Client: Which surface of this gammaproteobacterial thiopurine S-methyltransferase does my 69-residue minibinder cover?

Target: MDAQFWHDRWLANQIGFHQSDVNNYLQQYSAQWQLEKGQVIFVPLCGKSLDMLWLLDQGYRVIGIELSAIAVESFFVENKLIPTIRHEGHFTRWMLDELEIWCGDFFDLDPELLPTVHAVYDRAALIALPPEMRPRYQQHLARFLTQGAKELLITLDYPQSLISGPPFAVAEKEVLTLCETQFTVESLSRIELACDNGKFRQAGVQQWTEQVFLLTRL

Starting binder: MTLKQRLVESMKENPETNPRKYLADAAVFFQALWDGEGPEDIPDEVIEEIAERFSELYEEFLEEQKENQ

Predicted complex (target, then binder):
Amino acid sequence: MDAQFWHDRWLANQIGFHQSDVNNYLQQYSAQWQLEKGQVIFVPLCGKSLDMLWLLDQGYRVIGIELSAIAVESFFVENKLIPTIRHEGHFTRWMLDELEIWCGDFFDLDPELLPTVHAVYDRAALIALPPEMRPRYQQHLARFLTQGAKELLITLDYPQSLISGPPFAVAEKEVLTLCETQFTVESLSRIELACDNGKFRQAGVQQWTEQVFLLTRL
Amino acid sequence: MTLKQRLVESMKENPETNPRKYLADAAVFFQALWDGEGPEDIPDEVIEEIAERFSELYEEFLEEQKENQ
Repeated sequence: MDAQFWHDRWLANQIGFHQSDVNNYLQQYSAQWQLEKGQVIFVPLCGKSLDMLWLLDQGYRVIGIELSAIAVESFFVENKLIPTIRHEGHFTRWMLDELEIWCGDFFDLDPELLPTVHAVYDRAALIALPPEMRPRYQQHLARFLTQGAKELLITLDYPQSLISGPPFAVAEKEVLTLCETQFTVESLSRIELACDNGKFRQAGVQQWTEQVFLLTRL
Repeated sequence: MTLKQRLVESMKENPETNPRKYLADAAVFFQALWDGEGPEDIPDEVIEEIAERFSELYEEFLEEQKENQ
């Protein structure tokens, strides 16, 4: 499928959704991956993220993994995409040209089943995990990247004692602890924003911090 | 139904029947809440119940995964 197909699908989604619905940090910082068109971006715990359509429109191949069948189905149905579906062990693979979503458990995914992954986009994956699971998650994720490959990681920080989450607070110090043995860690942006989420505000979270990291696989 | 409403309906099933499915649906649900998708309102009581079940099941899921691997 050529770039026009994904571009046309991206434009069609803008009638019902603004481009501002794609994460602004992804748009601002994806060039930091220093990738060529046709290279592979892995999106763990991808849900039905419209960020994947944006990545496809940029000319990348996208591989997602998501355990929720409701989320995977919702992505294709809501975007009017008709995938080919194949069973592979404990997974169902939902495929359409440059897009492939593995529906199944990320911890069961063997990196050898994927083509070479050139970059990772982690938004809403790490911060969706309780603290005890984050080390295992990051260690498993590192297995998908060869030396020099990069991850764009977006995190949220707020006083966790006010509300338990999810999404959870993952401070910069924790990112360093989770990642520094397998990655170099560069902070690209740190922005303190007024919290606009009603439940978090009612719990007393008046501000929260969004942070963007570039991780480079050692 | 919206994604959030479909996920809430799915999570009304007994989570002990398929705890992995419950955890995955809950994670996607909280991602959608964080993104502010759609105008639909999910009652705070439902959100709090899901968060509590998520924490409880996560602990059990982690113990089972260690024993099965």

Consultant: Its first helix lies against the target's I70, its second reaches from target S68 to P167 and W208, and its third covers target P130 and M133. All structures and binding changes here are computed, with no measurement to confirm them. Each variant is compared with the parent, the best binder so far.

Client: Is R to I at position 6, with A to R at position 24, a gain or a loss for binding?

Consultant: A large predicted loss, with no reliable bound structure. The parent's R6 touches target I70 and hydrogen-bonds to S74, while its A24 sits against target L67 and S68. Isoleucine cannot make that bond, and arginine may crowd alanine's site.

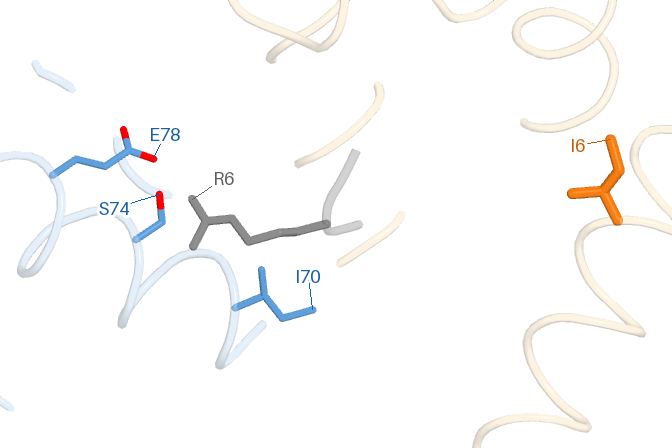
R (gray) to I (orange) at position 6, overlaid on the parent's pose, with target I70, S74 and E78 (blue). Here and below, any dashes link polar atoms that lie close in one sampled model; the text goes by what most predictions agree on, which may be fewer bonds.

Client: What happens with F to Y at position 54 and Y to F at position 58?

Consultant: Predicted binding improves, and this becomes the parent. Binder Y54 keeps target P166 and F168, leaves P130 and hydrogen-bonds to the A128 backbone, presumably through its new hydroxyl. Binder F58 keeps target P130 and trades E132 for M133, a suitably nonpolar partner. Either mutation could be responsible.

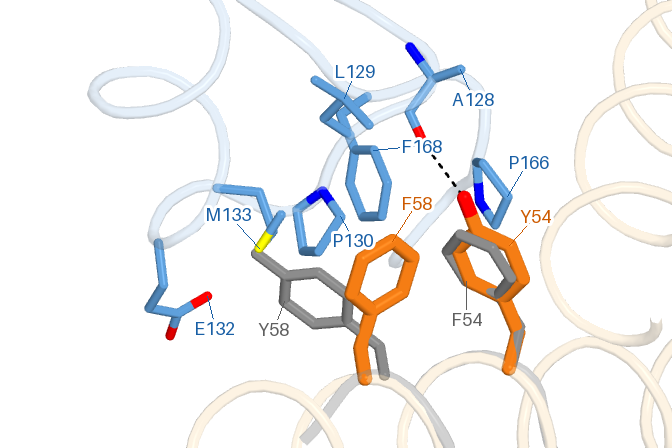
F to Y at position 54 and Y to F at position 58, with target A128, P130 and M133.

Client: Does L to F at position 3, with F to Y at position 58, gain or lose affinity?

Consultant: It loses much of its predicted affinity and cannot be placed confidently. The parent's L3 meets target K48, and its F58 meets target P130 and M133. Those contacts leave so large a drop unexplained.

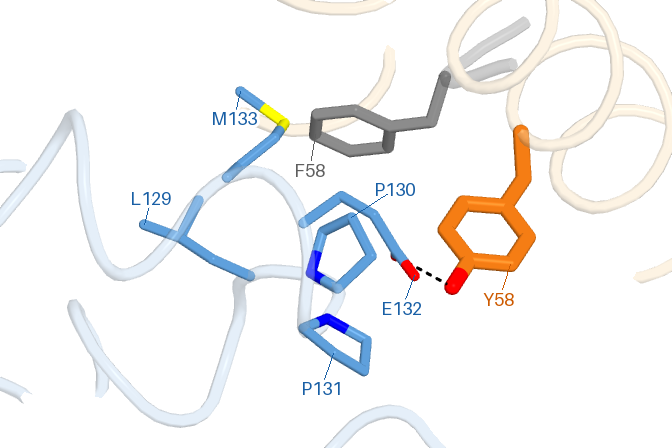
F to Y at position 58, with target P130, E132 and M133.

Client: Would L to Q at position 7 and D to L at position 35 tighten or loosen the grip?

Consultant: Loosen it greatly, in a prediction with no settled pose. Glutamine puts a polar group where binder L7 meets target I70, and leucine cannot keep binder D35's salt bridge to target R123. Either may matter in this parent.

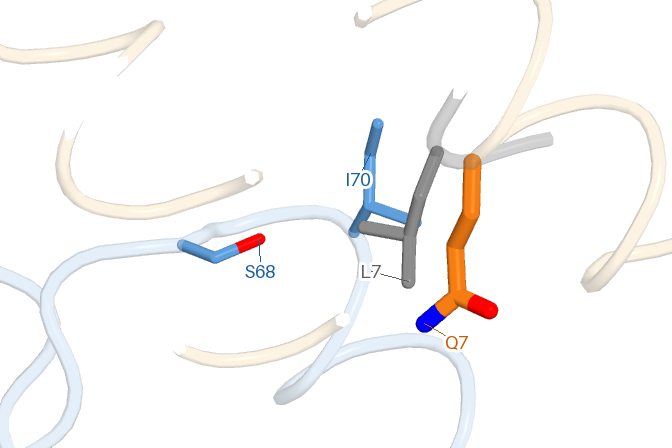
L to Q at position 7, with target S68 and I70.

Client: How do L to I at position 7 and W to Q at position 34 affect the thermodynamic favourability of binding?

Consultant: It is predicted to fall sharply, leaving the placement uncertain. The parent's W34 nestles against target I127, L156, P167 and W208, a hydrophobic patch glutamine probably cannot cover. Isoleucine's branching might also disturb binder L7's fit against target I70.

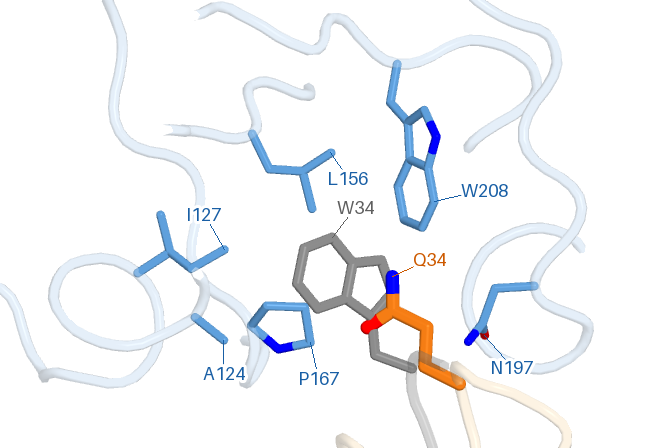
W to Q at position 34, with target I127, L156, P167 and W208.

Client: Is Q to M at position 31, with F to I at position 61, a gain or a loss?

Consultant: Seemingly a heavy loss, with no convincing complex predicted. The parent's Q31 rests on target A124 and its F61 on target M133. Both replacements are hydrophobic, so shape may matter more than oiliness.

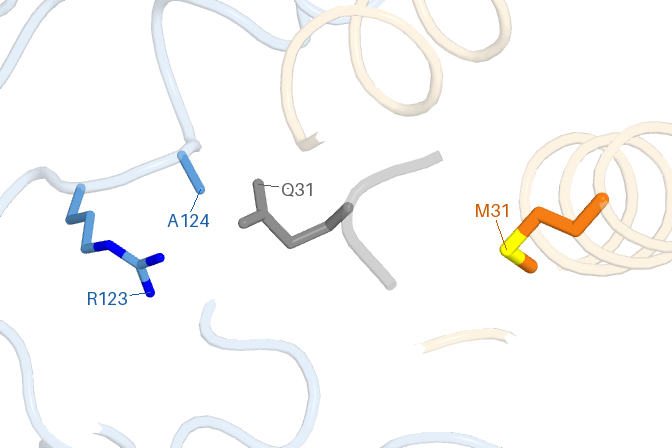
Q to M at position 31, overlaid on the parent's pose, with target R123 and A124.

Client: What happens with D to Q at position 35, D to L at position 44 and F to V at position 58?

Consultant: Modelled binding gets much weaker. Binder Q35 loses the salt bridge and only grazes target R123, while the smaller V58 keeps target P130 but loses M133. Position 44 makes no lasting contact either way. No single cause is isolated.

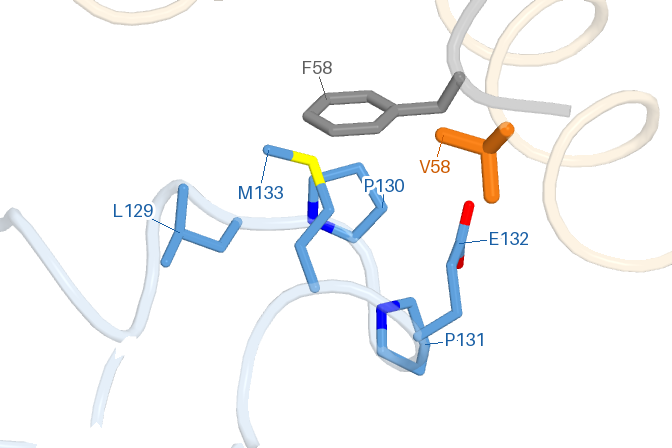
F to V at position 58, with target P130 and M133.

Client: Do S to Y at position 10, W to N at position 34 and F to W at position 58 gain or lose affinity?

Consultant: They lose substantial predicted affinity, and no dependable pose emerges. Asparagine probably leaves binder W34's hydrophobic patch bare. Extra bulk may also fit poorly where binder S10 brushes target I70 and binder F58 meets target P130 and M133.

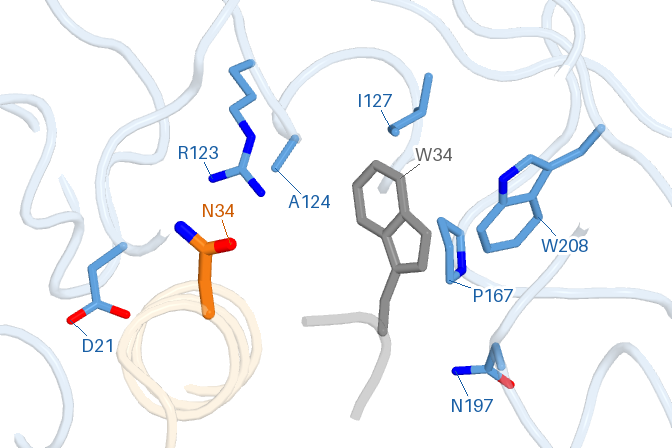
W to N at position 34, overlaid on the parent's pose, with target I127, P167 and W208.

Client: Would D to F at position 25, D to Y at position 35 and Q to D at position 65 tighten or loosen the grip?

Consultant: Loosen it severely, with no trustworthy placement computed. Aromatic rings replace aspartates that hydrogen-bond to target S68 and pair with R123, plausibly a poor trade at polar sites. The parent's Q65 only skims target R136.

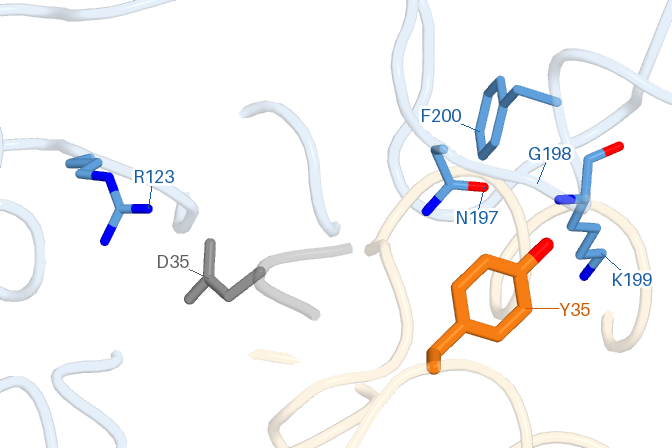
D to Y at position 35, overlaid on the parent's pose, with target R123 and K199.

Client: How is binding favourability affected by D to Y at position 25 and Q to W at position 65?

Consultant: It goes far down in the prediction, and the pose is unresolved. Losing binder D25's hydrogen bond to target S68 may hurt, as may a bulky tryptophan beside target R136.

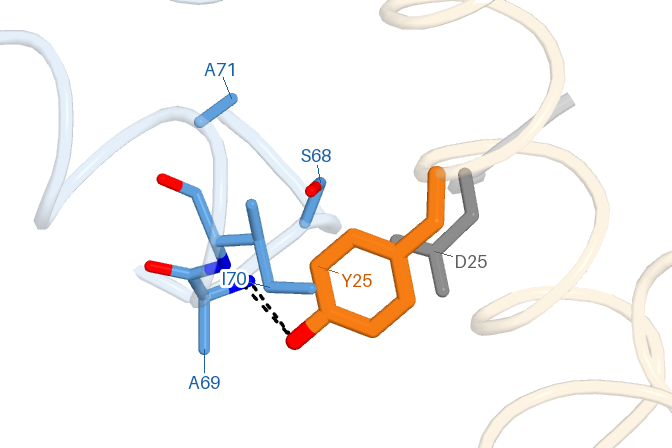
D to Y at position 25, with target S68 and A71.

Client: Are R to A at position 20, A to Y at position 24 and D to S at position 25 a gain or a loss?

Consultant: A large computed loss, without a clear binding mode. Alanine cannot keep binder R20's salt bridge to target D105, tyrosine may crowd target L67 and S68, and serine may miss the S68 hydrogen bond. Their effects cannot be separated here.

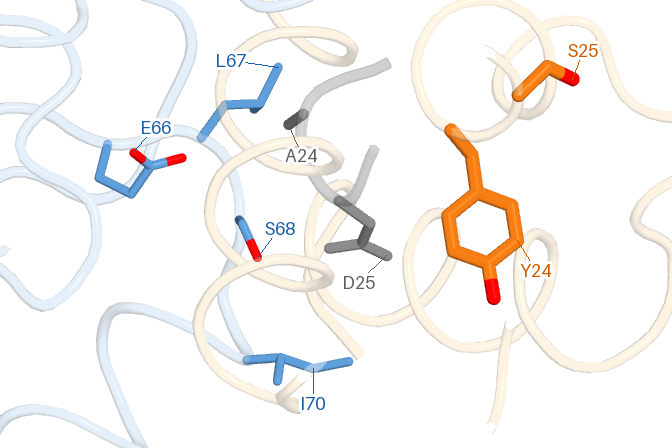
A to Y at position 24 and D to S at position 25, overlaid on the parent's pose, with target L67 and S68.

Client: What happens with F to D at position 30 and A to Y at position 51?

Consultant: Predicted binding gets far weaker, and the binder finds no definite position. Aspartate puts a charge where binder F30 lies on target P166, probably a poor match. Tyrosine may be too large where binder A51 grazes target G165.

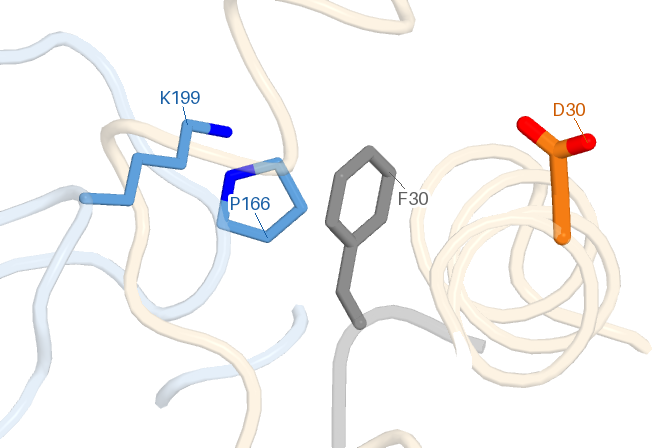
F to D at position 30, overlaid on the parent's pose, with target P166 and K199.

Client: Do L to F at position 3, M to L at position 11 and F to Y at position 58 gain or lose affinity?

Consultant: They lose a great deal of modelled affinity, with no credible pose. This repeats the earlier unexplained pairing near target K48 and M133, and changing binder M11, which has no stable target contact, does not rescue it.

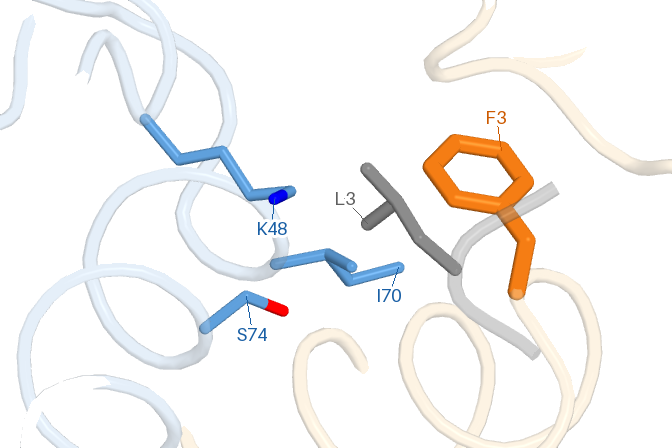
L to F at position 3, overlaid on the parent's pose, with target K48, I70 and S74.

Client: Would L to F at position 3, A to E at position 51 and Q to E at position 65 tighten or loosen the grip?

Consultant: They are predicted to tighten it greatly, making this the parent. Where binder L3 meets only target K48, F3 also reaches target I70, A71 and S74. Positions 51 and 65 go from glancing contacts to salt bridges with target K199 and R136, respectively. Broader packing and matched charges may both contribute.

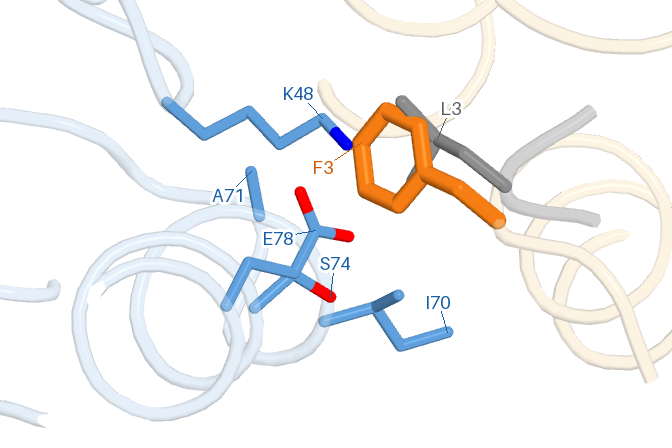
L to F at position 3, with target K48, I70, A71 and S74.

Client: How do E to S at position 16 and R to A at position 20 affect binding favourability?

Consultant: It is essentially unaffected in the prediction. Loop position 16 has no persistent contact either way. Binder A20 gives up salt bridges to target D105 and D108 and just brushes L67, suggesting those bridges add little.

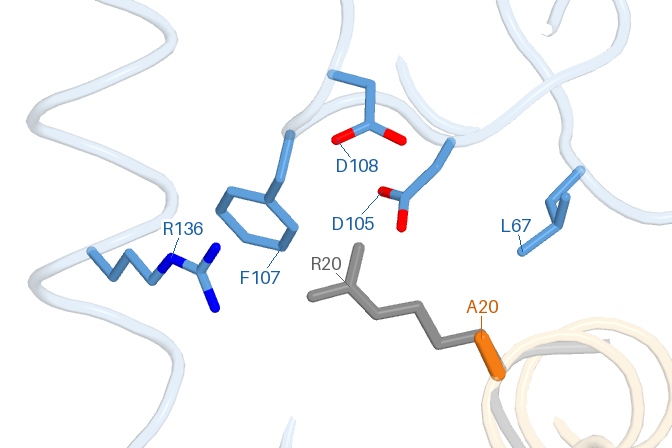
R to A at position 20, with target L67, D105 and D108.

Client: Are L to F at position 7, V to H at position 28 and L to Y at position 62 a gain or a loss?

Consultant: A large predicted loss. Binder H28 keeps target A71, adding G47 and a hydrogen bond to E66. But binder F7 nearly leaves target I70, and binder Y62 keeps target E132 while losing M133. Binder Y54 also loses its contacts with target A128 and F168, so the interface may have shifted.

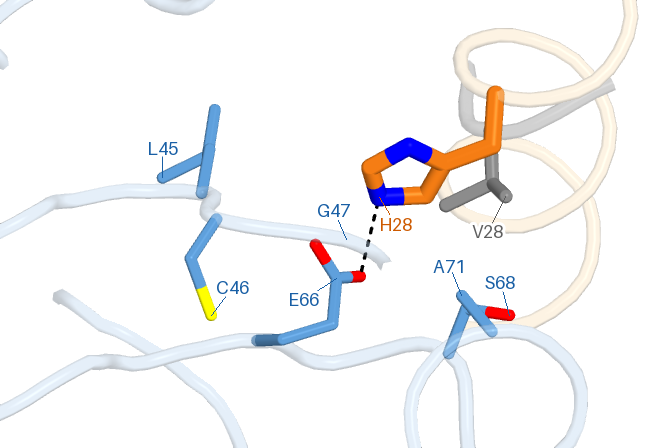
V to H at position 28, with target G47, E66 and A71.

Client: What happens with D to I at position 35 and F to V at position 58?

Consultant: Computed binding is roughly unchanged, so the parent stays. Binder I35 loses target R123, and binder V58 keeps target P130 but loses M133, while binder W34 gains a backbone hydrogen bond to target N197. This parent's extra contacts may cushion changes like those that accompany a large loss in the earlier one.

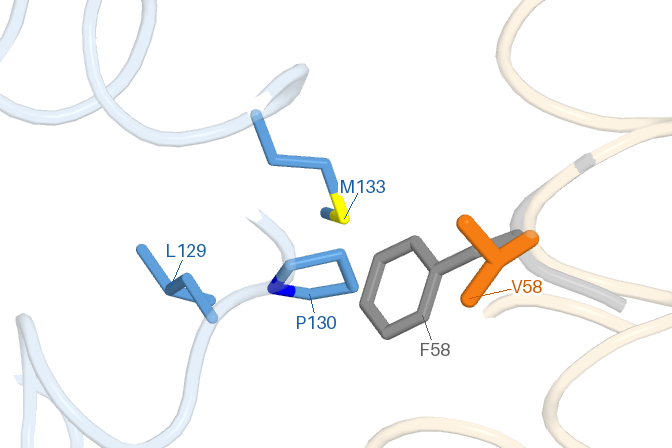
F to V at position 58, with target L129, P130 and M133.

Client: Which variant is best overall?

Consultant: The one carrying F3, E51, Y54, F58 and E65, predicted to bind far better than the start.

Final binder: MTFKQRLVESMKENPETNPRKYLADAAVFFQALWDGEGPEDIPDEVIEEIEERYSELFEEFLEEEKENQ

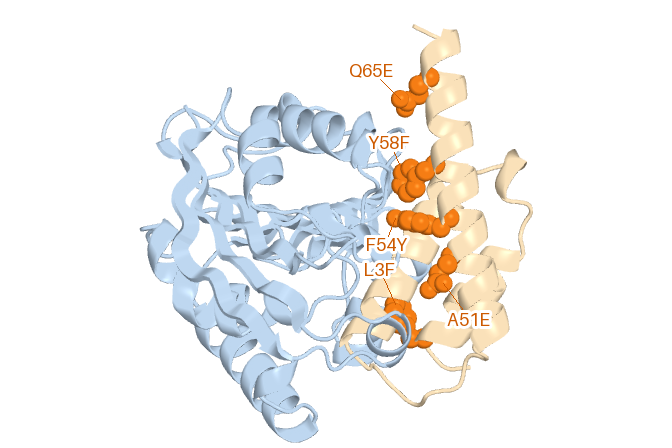
The final complex, with the target pale blue, the binder pale orange and side chains differing from the start as orange spheres.

Client: What does this target want from a binder?

Consultant: The predictions favour hydrophobic packing: binder F3 and L7 on target I70, binder F30 on target P166, binder W34 against target P167 and W208, and binder F58 and F61 on target M133. They also favour hydrogen bonds from binder D25 and Y54, and glutamates at 51 and 65 facing target K199 and R136. The best variant can apparently spare the salt bridges of its R20 or D35, and tolerates valine at 58. Since mutations come in groups, the warnings are inferences: avoid polar replacements at binder positions 7, 30 and 34, and bulky ones at 24 and 25.